# Shaping a minibinder for a ribosomal subunit interface protein

The target is a ribosomal subunit interface protein, or possibly one domain of it: MQIQVNTDKNIPGKEGLARQIEGILSKNLGRFSAQLTRVEVHLSDENGAKSGRKDKRCLLEARLAGREPAAVTGEAGTIEQAVAGASQKMVSLLDSELGKLSKRNI

The starting design is a 70-residue minibinder: QYFRPDEDNPESTFRYALRQLRRAARRLARNPDDAEIREAFRYALTRARAYAKFFGFSDDDVFRIWLAVP

Computed backbone of the complex, before any changes:
């Protein structure tokens, strides 16, 4: 499973931030690692100037081998929370997809 | 080929996701009772909605961009 972290121009790419995000994704998606070929993370900060506290957005894209990419979003007040929320949505989606694959082969 | 968001060209990126959704909708119309085709449509819809939300497109933006999809 390859993990790629992409940041918006408004979110400076930090090696420490990328490692944190890779840790979150490895923890939450690791049990799908045999079925996932690639995971991409895209981060943006839509309303940094406003006092809205859920401005951080995460687009999480994952591909199961031989299928179209799945994509979900998370929004939160921190990048870490946005990534964690998106990863939980992805877990739910992948559980559904793997359930179908298991039924087809078993 | 993998589809990737491009923040420098968000309408083009989103249009590609909508093209996949339109293809899935056409397949569903031809095979409305096929469980695999129904799921592919739901998957394409979920993906297109995620991209629209990530780029912050309004409903009017989504409709306008949808009309431009071949």

The site spreads across the target's beta strands and onto nearby loops and a helix. It mixes nonpolar target residues, such as L59, A70, A71 and V72, with polar and charged ones, including E40, H42, E61, R63, R67, E68 and E97. The starting binder meets this surface with its N-terminal loop and its second helix.

All structures and outcomes here come from a structure prediction model rather than experiment, so real binding may differ. Each design applies swaps to the best design so far, and every swap is in the binder.

## 1. Y2->D, E39->W, R47->F and F54->L

With Y2->D, E39->W, R47->F and F54->L, the binder is predicted to bind worse than the starting design, which stays in place. Originally, binder F54 lies against target H42, L43, S44, R57, C58 and L59, binder R47 pairs with target E68, and binder Y2 rests on target R63. The variant cannot be placed reliably. A lost ring or a lost salt bridge could each be responsible.

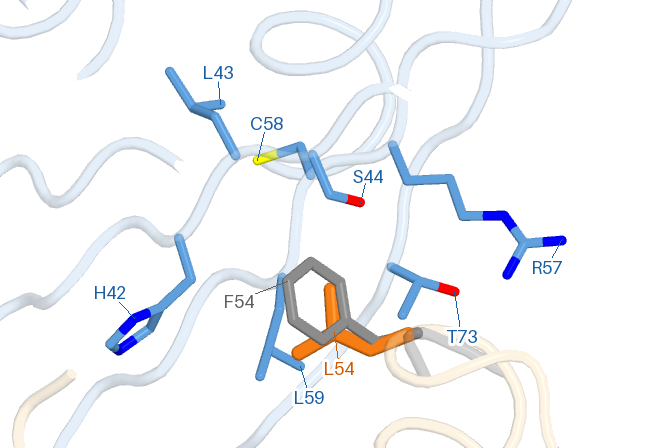
F54->L laid onto the earlier pose, with the old side chain gray, the new one orange and target residues, including H42, R57 and L59, blue. Throughout, dashed lines are the polar contacts of just the one model drawn; only those that persist from model to model count as bonds in the text.

## 2. P5->L and E39->R

The pair P5->L and E39->R is predicted to be advantageous, giving a new best design so far. Binder L5 touches target H42 and L59 as the proline did, and its longer nonpolar side chain may fit them better. Position 39 trades a like-charge neighbor, target E97, for another, target R67, which it also leans against. Nearby, binder E7 gains a hydrogen bond to target H42. Neither swap can take sole credit.

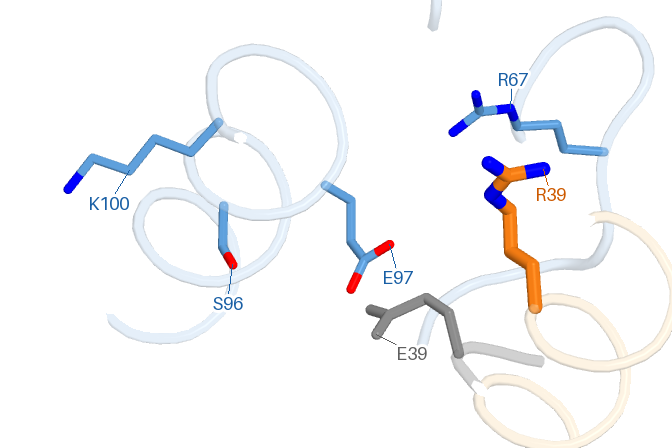
E39->R with target R67, S96, E97 and K100.

## 3. Y43->L

Y43->L alone is predicted to bind better and is carried forward. On the second helix, the leucine keeps the tyrosine's contacts with target E68 and E97 and exchanges target L64 for A70. A smaller side chain may let the binder settle more comfortably, since contacts also appear elsewhere: binder F3 makes a backbone hydrogen bond with target R63, and binder E36 forms a salt bridge with target R67.

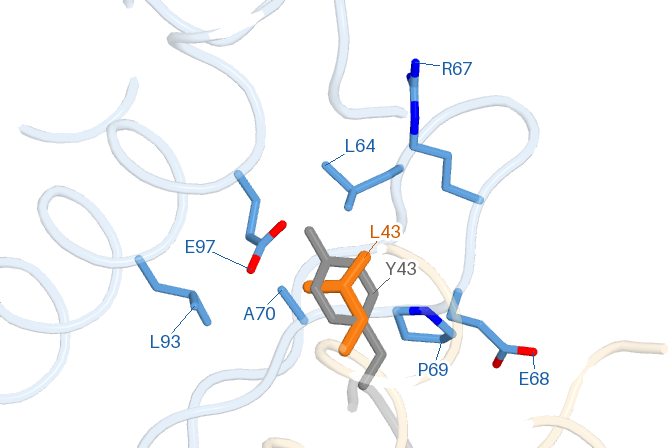
Y43->L among target L64, E68, A70 and E97.

## 4. K53->E

K53->E is predicted to be tolerated, with no clear gain, and is not kept. Binder K53 rests on target T73, near the like charge of target K89. Glutamate removes that repulsion and adds a hydrogen bond to target T73, but these apparent improvements make little difference.

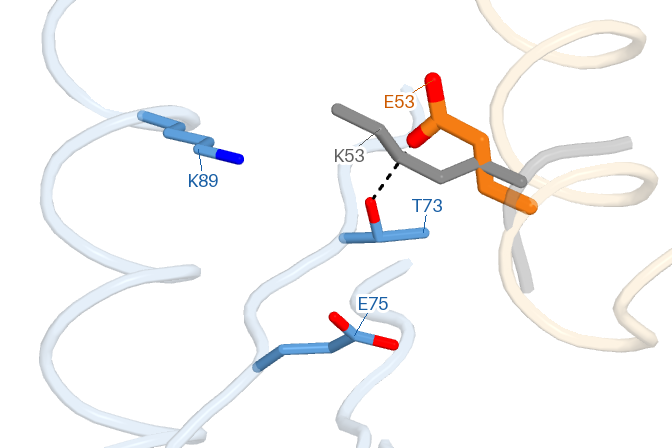
K53->E beside target T73, E75 and K89.

## 5. F3->Q and F54->N

Combining F3->Q with F54->N is predicted to be severely damaging, and both are dropped. No dependable pose emerges. Binder F3 had a backbone hydrogen bond with target R63, whereas binder F54 covered the strand surface around target H42 and L59. Small, polar asparagine is a poor substitute for that ring, making it the likelier cause.

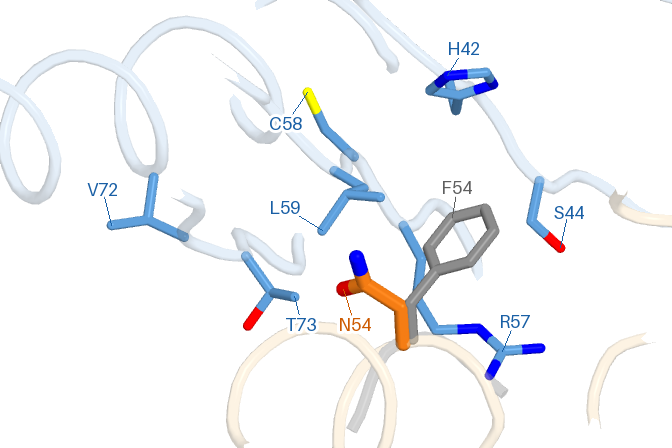
F54->N laid onto the earlier pose, with target H42, S44, R57, C58 and L59.

## 6. L5->K, E7->R, K53->R and F55->S

The design carrying L5->K, E7->R, K53->R and F55->S is predicted to bind worse and is set aside. In the binder's loop, position 5 leaves target H42 and L59, position 7 loses its hydrogen bond to target H42, and F3 lets go of target R63. Binder R53 still reaches target T73, and position 55 only grazes target R57 either way. The trouble therefore seems to lie in the loop.

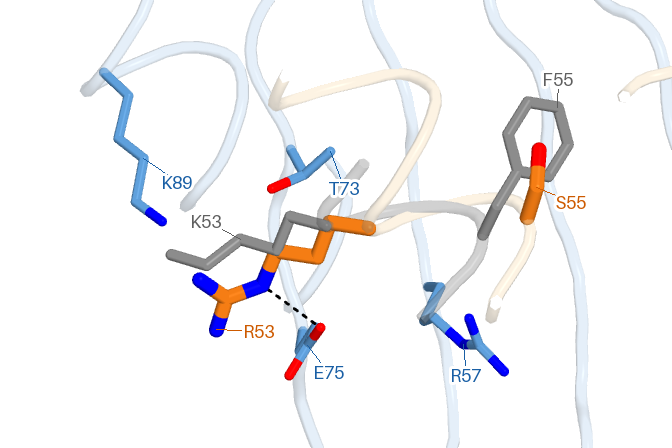
K53->R and F55->S with target R57, T73, E75 and K89.

## 7. Y2->D, E36->R, T46->Q and K53->E

Together, Y2->D, E36->R, T46->Q and K53->E leave predicted binding about the same, so none is kept. Binder D2 pairs with target R38, binder Q46 hydrogen-bonds to the backbone of target A71, and binder E53 bonds to target T73. Meanwhile, position 36 loses its salt bridge with target R67. These changes may cancel, or each may matter little.

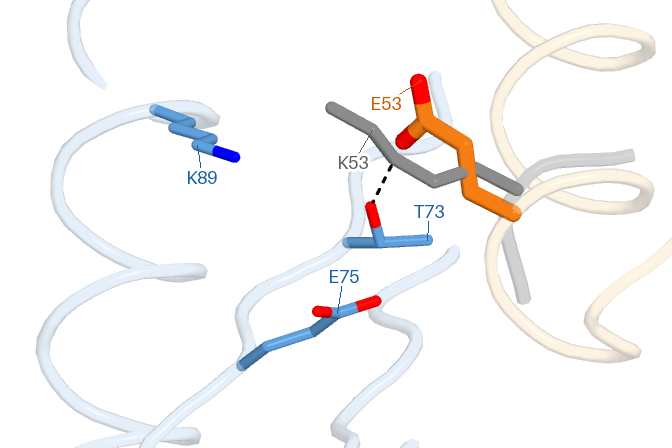
K53->E near target T73, E75 and K89.

## 8. A50->W and F54->Q

After A50->W and F54->Q, the binder is predicted to bind far worse, and the swaps are discarded. Binder A50 sat against target A71 and V72, where tryptophan may be too bulky, and glutamine replaces the broad nonpolar face of binder F54 with a polar amide. With no trustworthy pose, crowding and lost packing both remain plausible.

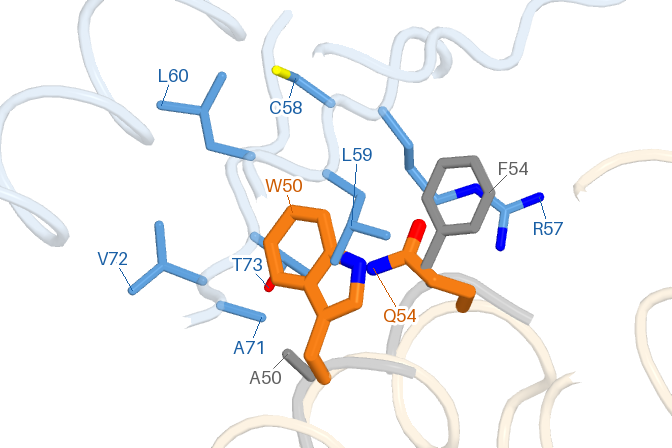
F54->Q and A50->W laid onto the earlier pose, with target R57, L59, A71 and V72.

## 9. Y2->D

On its own, Y2->D is predicted to be neutral, and the tyrosine stays. Binder Y2 hydrogen-bonds to target E40 and lies against target R63, while aspartate forms a salt bridge with target R38 instead. This patch offers both charges and seems to accept either arrangement.

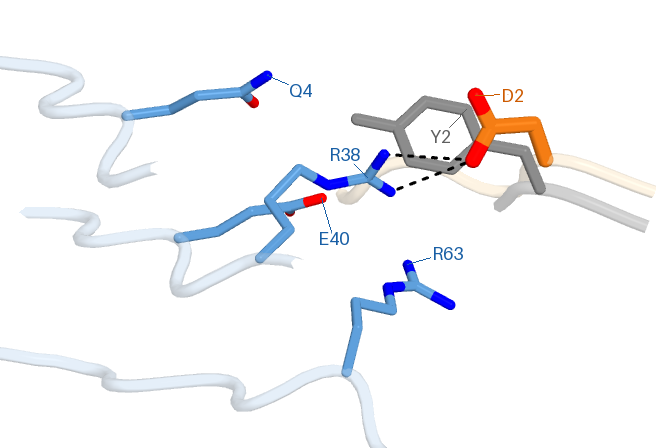
Y2->D with target Q4, R38, E40 and R63.

## 10. E7->N, Y51->N, F54->R and F55->I

The set E7->N, Y51->N, F54->R and F55->I is predicted to be very damaging and goes no further. The variant has no reliable placement. Binder Y51 had covered target L59 and hydrogen-bonded to target E61, next to binder F54, so removing both rings probably strips away much of the packing on the strands. Every replacement of F54 so far has fared poorly, though always alongside other swaps.

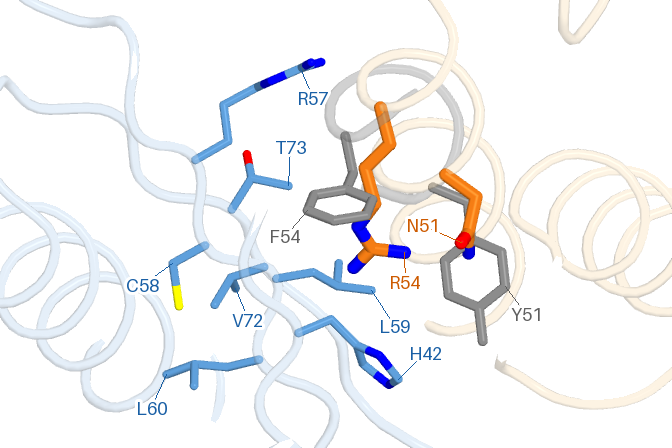
F54->R and Y51->N laid onto the earlier pose, with target H42, R57, L59 and V72.

## 11. Q20->R and R22->K

With Q20->R and R22->K, the design is predicted to bind better and becomes the best design so far. Both positions are on the binder's first helix, and neither had a lasting contact with the target. The long, positive R20 now reaches target E68 to form a salt bridge, while binder K22 stays uninvolved. That points to R20, although the swaps are not tested separately.

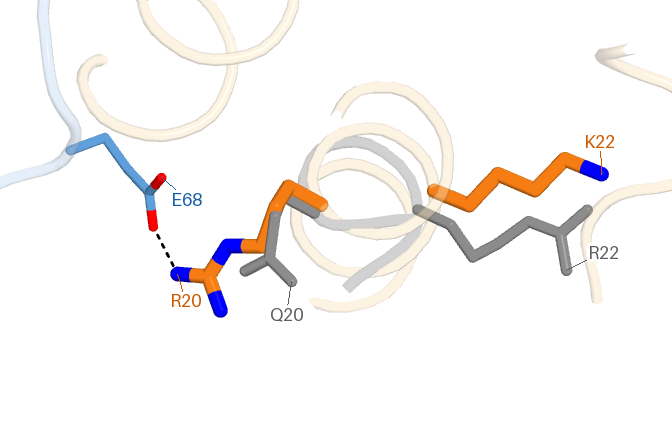
Q20->R and R22->K with target E68.

## 12. T13->S, Y16->F, T46->G and K53->D

The combination of T13->S, Y16->F, T46->G and K53->D is predicted to be advantageous, and all four are carried forward. Binder positions 13 and 16 make no consistent target contact, and position 46 only brushes target A71. Binder D53 stays on target T73, shedding both the repulsion from target K89 and a backbone hydrogen bond to target R57. Since removing that repulsion was neutral in design 4, the contacts do not readily explain this gain.

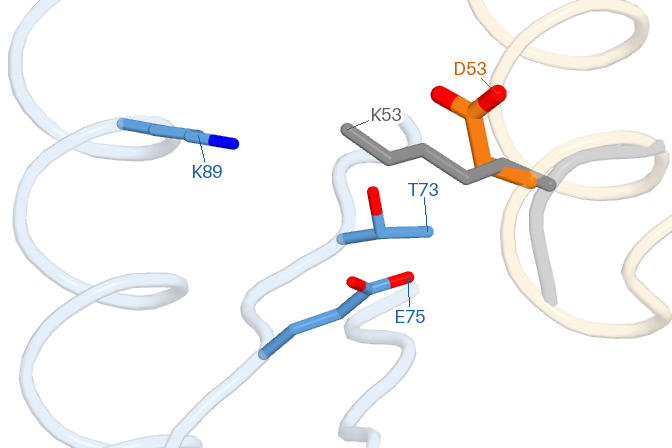
K53->D beside target T73, E75 and K89.

## 13. R4->M and R20->P

Introducing R4->M and R20->P gives a design predicted to bind much worse, so neither is kept. Binder position 4 loses its hydrogen bond to target Q4 and its salt bridge with target E40, and position 20 loses its bridge to target E68. Proline also tends to disrupt helices, which might explain why binder E36 and L43 lose contacts with target R67 and E68, respectively.

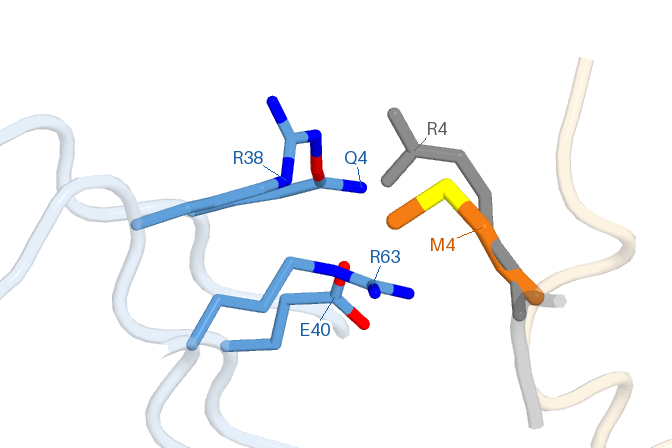
R4->M with target Q4, R38, E40 and R63.

## 14. R4->H, A40->N, L43->N and Y51->N

R4->H, A40->N, L43->N and Y51->N are predicted to be highly damaging as a group and are rejected. The binder shifts: its H4 pairs backbone to backbone with target I3 and V5, and its L5 leaves target H42 and L59. The asparagines find hydrogen bonds to target E61 and the backbone of target E68, but positions 43 and 51 no longer cover target A70 and L59. New polar bonds apparently fail to make up for the lost nonpolar fit.

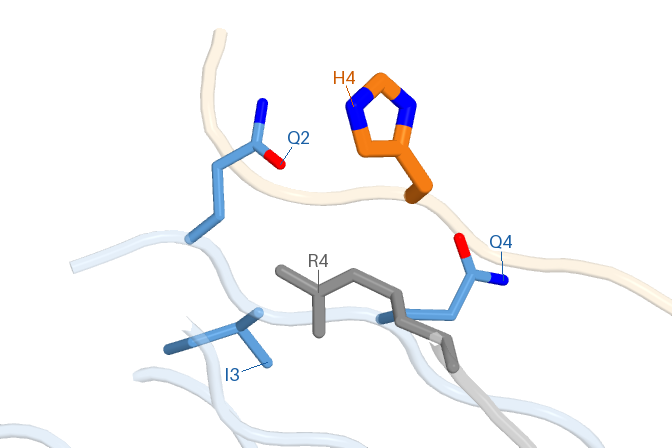
R4->H with target Q2, I3 and Q4, the old binder laid onto the new pose.

## 15. L5->F, E7->L, E36->R and I65->L

Predicted binding hardly moves with L5->F, E7->L, E36->R and I65->L, and the best design so far stands. Binder F5 covers target H42 and L59 as leucine did, suggesting room for a larger nonpolar group. Binder L7 trades a hydrogen bond for packing along target N6, T7 and D8, while still touching target H42. Position 36 again gives up target R67 without an evident net cost, and position 65 stays out of the interface.

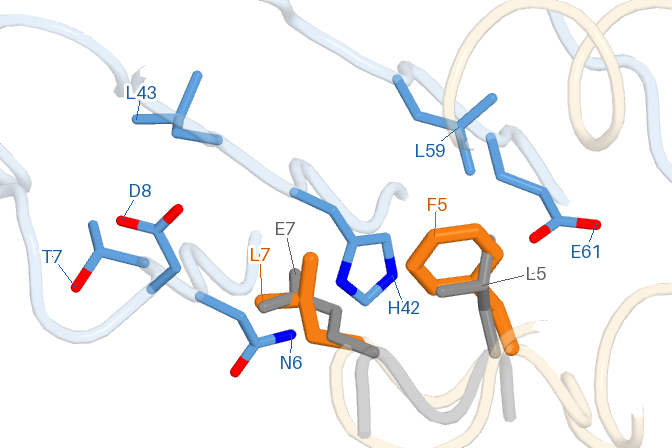
E7->L and L5->F with target N6, T7, D8, H42 and L59.

## 16. L5->H and F55->Y

L5->H with F55->Y is predicted to bind worse, and the pair is dropped. The pose moves, binder H5 fails to hold target H42 and L59, and binder R4 and E7 lose their hydrogen bonds. Position 55 had only a glancing contact with target R57 to lose. As in design 6, a more polar residue at position 5 may be loosening the loop.

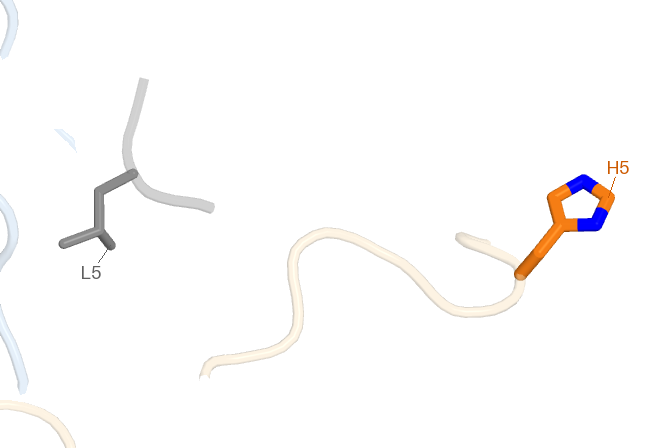
L5->H with the old binder laid onto the new pose and no target residue close enough to draw.

## 17. E7->L and D53->E

The swaps E7->L and D53->E are predicted to be tolerated but bring no advantage, so they are not adopted. Binder position 7 loses its hydrogen bond to target H42 and now just skims the surface. Position 53 goes from resting on target T73 to hydrogen-bonding with it. Both positions seem to allow some variety.

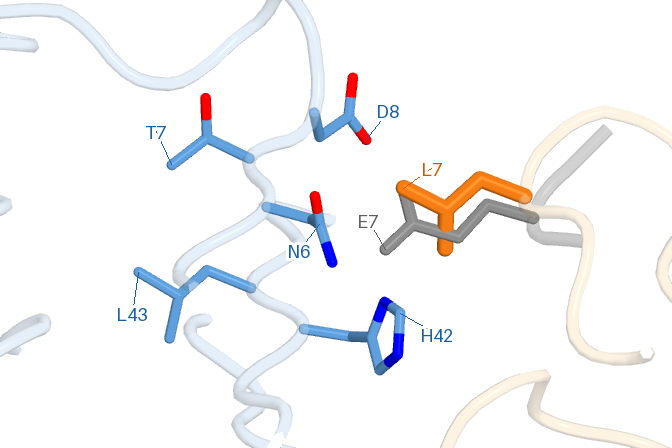
E7->L near target N6, T7, D8 and H42.

## 18. R4->L and R39->M

With R4->L and R39->M, the design is predicted to bind about as well, and both arginines stay. Binder position 4 loses its bonds to target Q4 and E40. Binder R39, which by now forms a salt bridge with target E97, gives way to a methionine lying against target R67, E97 and L101. Either those bridges are dispensable or the new packing compensates. This also casts suspicion on the proline in design 13.

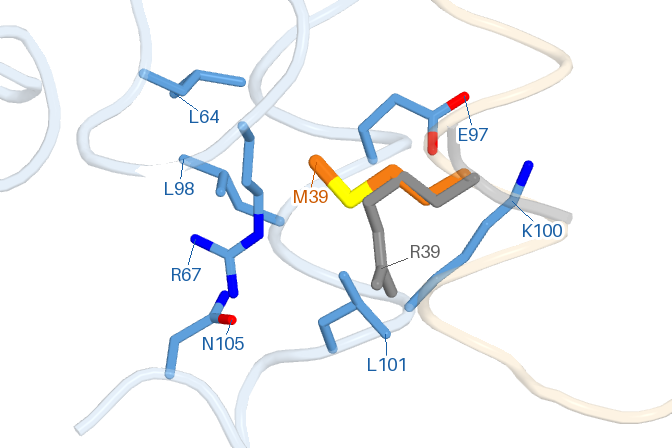
R39->M among target R67, E97, K100 and L101.

## 19. E7->L and R47->L

Pairing E7->L with R47->L is predicted to be damaging, and neither is kept. Binder L47 still touches target E61 and A71, but loses arginine's salt bridge to that glutamate and its contact with target P69. Binder L7 leaves target H42. Because E7->L was tolerated in designs 15 and 17, losing R47 is the more likely cause.

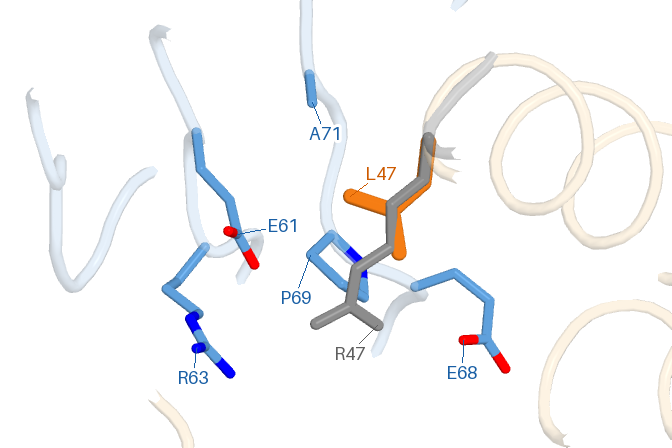
R47->L with target E61, R63, P69 and A71.

## What this target wants from a binder

The best design overall is design 12: QYFRLDEDNPESSFRFALRRLKRAARRLARNPDDAEIRRAFRLALGRARAYADFFGFSDDDVFRIWLAVP

It carries P5->L, T13->S, Y16->F, Q20->R, R22->K, E39->R, Y43->L, T46->G and K53->D. It is predicted to bind far better than the start, with a confidently modelled interface.

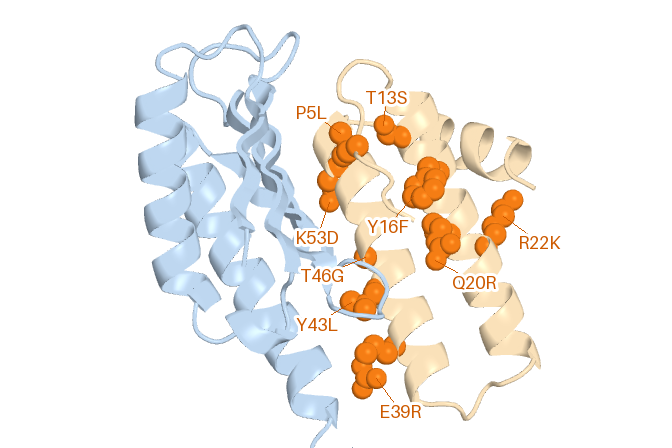
The whole final complex, with the target pale blue, the binder pale orange and side chains that differ from the start as orange spheres.

The predictions favor nonpolar cover for the target's strands. Binder F54 and Y51 supply aromatic rings around target L59, and leucine or phenylalanine suits binder position 5, against target H42 and L59. Further along the second helix, small A50 fits against target A71 and V72. Leucine is preferred to tyrosine at binder position 43, the only gain traced to a single swap.

Around that core, the predictions favor arginines at binder positions 20 and 47, facing target E68 and E61. Binder positions 2, 4, 7, 36, 39 and 53 each accept at least one alternative, so an extra salt bridge or hydrogen bond is no guarantee of better predicted binding.

The changes to avoid, inferred from designs with several swaps, are removing the rings at binder positions 51 and 54, placing a polar or charged residue at 5, and replacing the arginine at 47 with a nonpolar side chain. Tryptophan at 50 and proline at 20 are also suspect.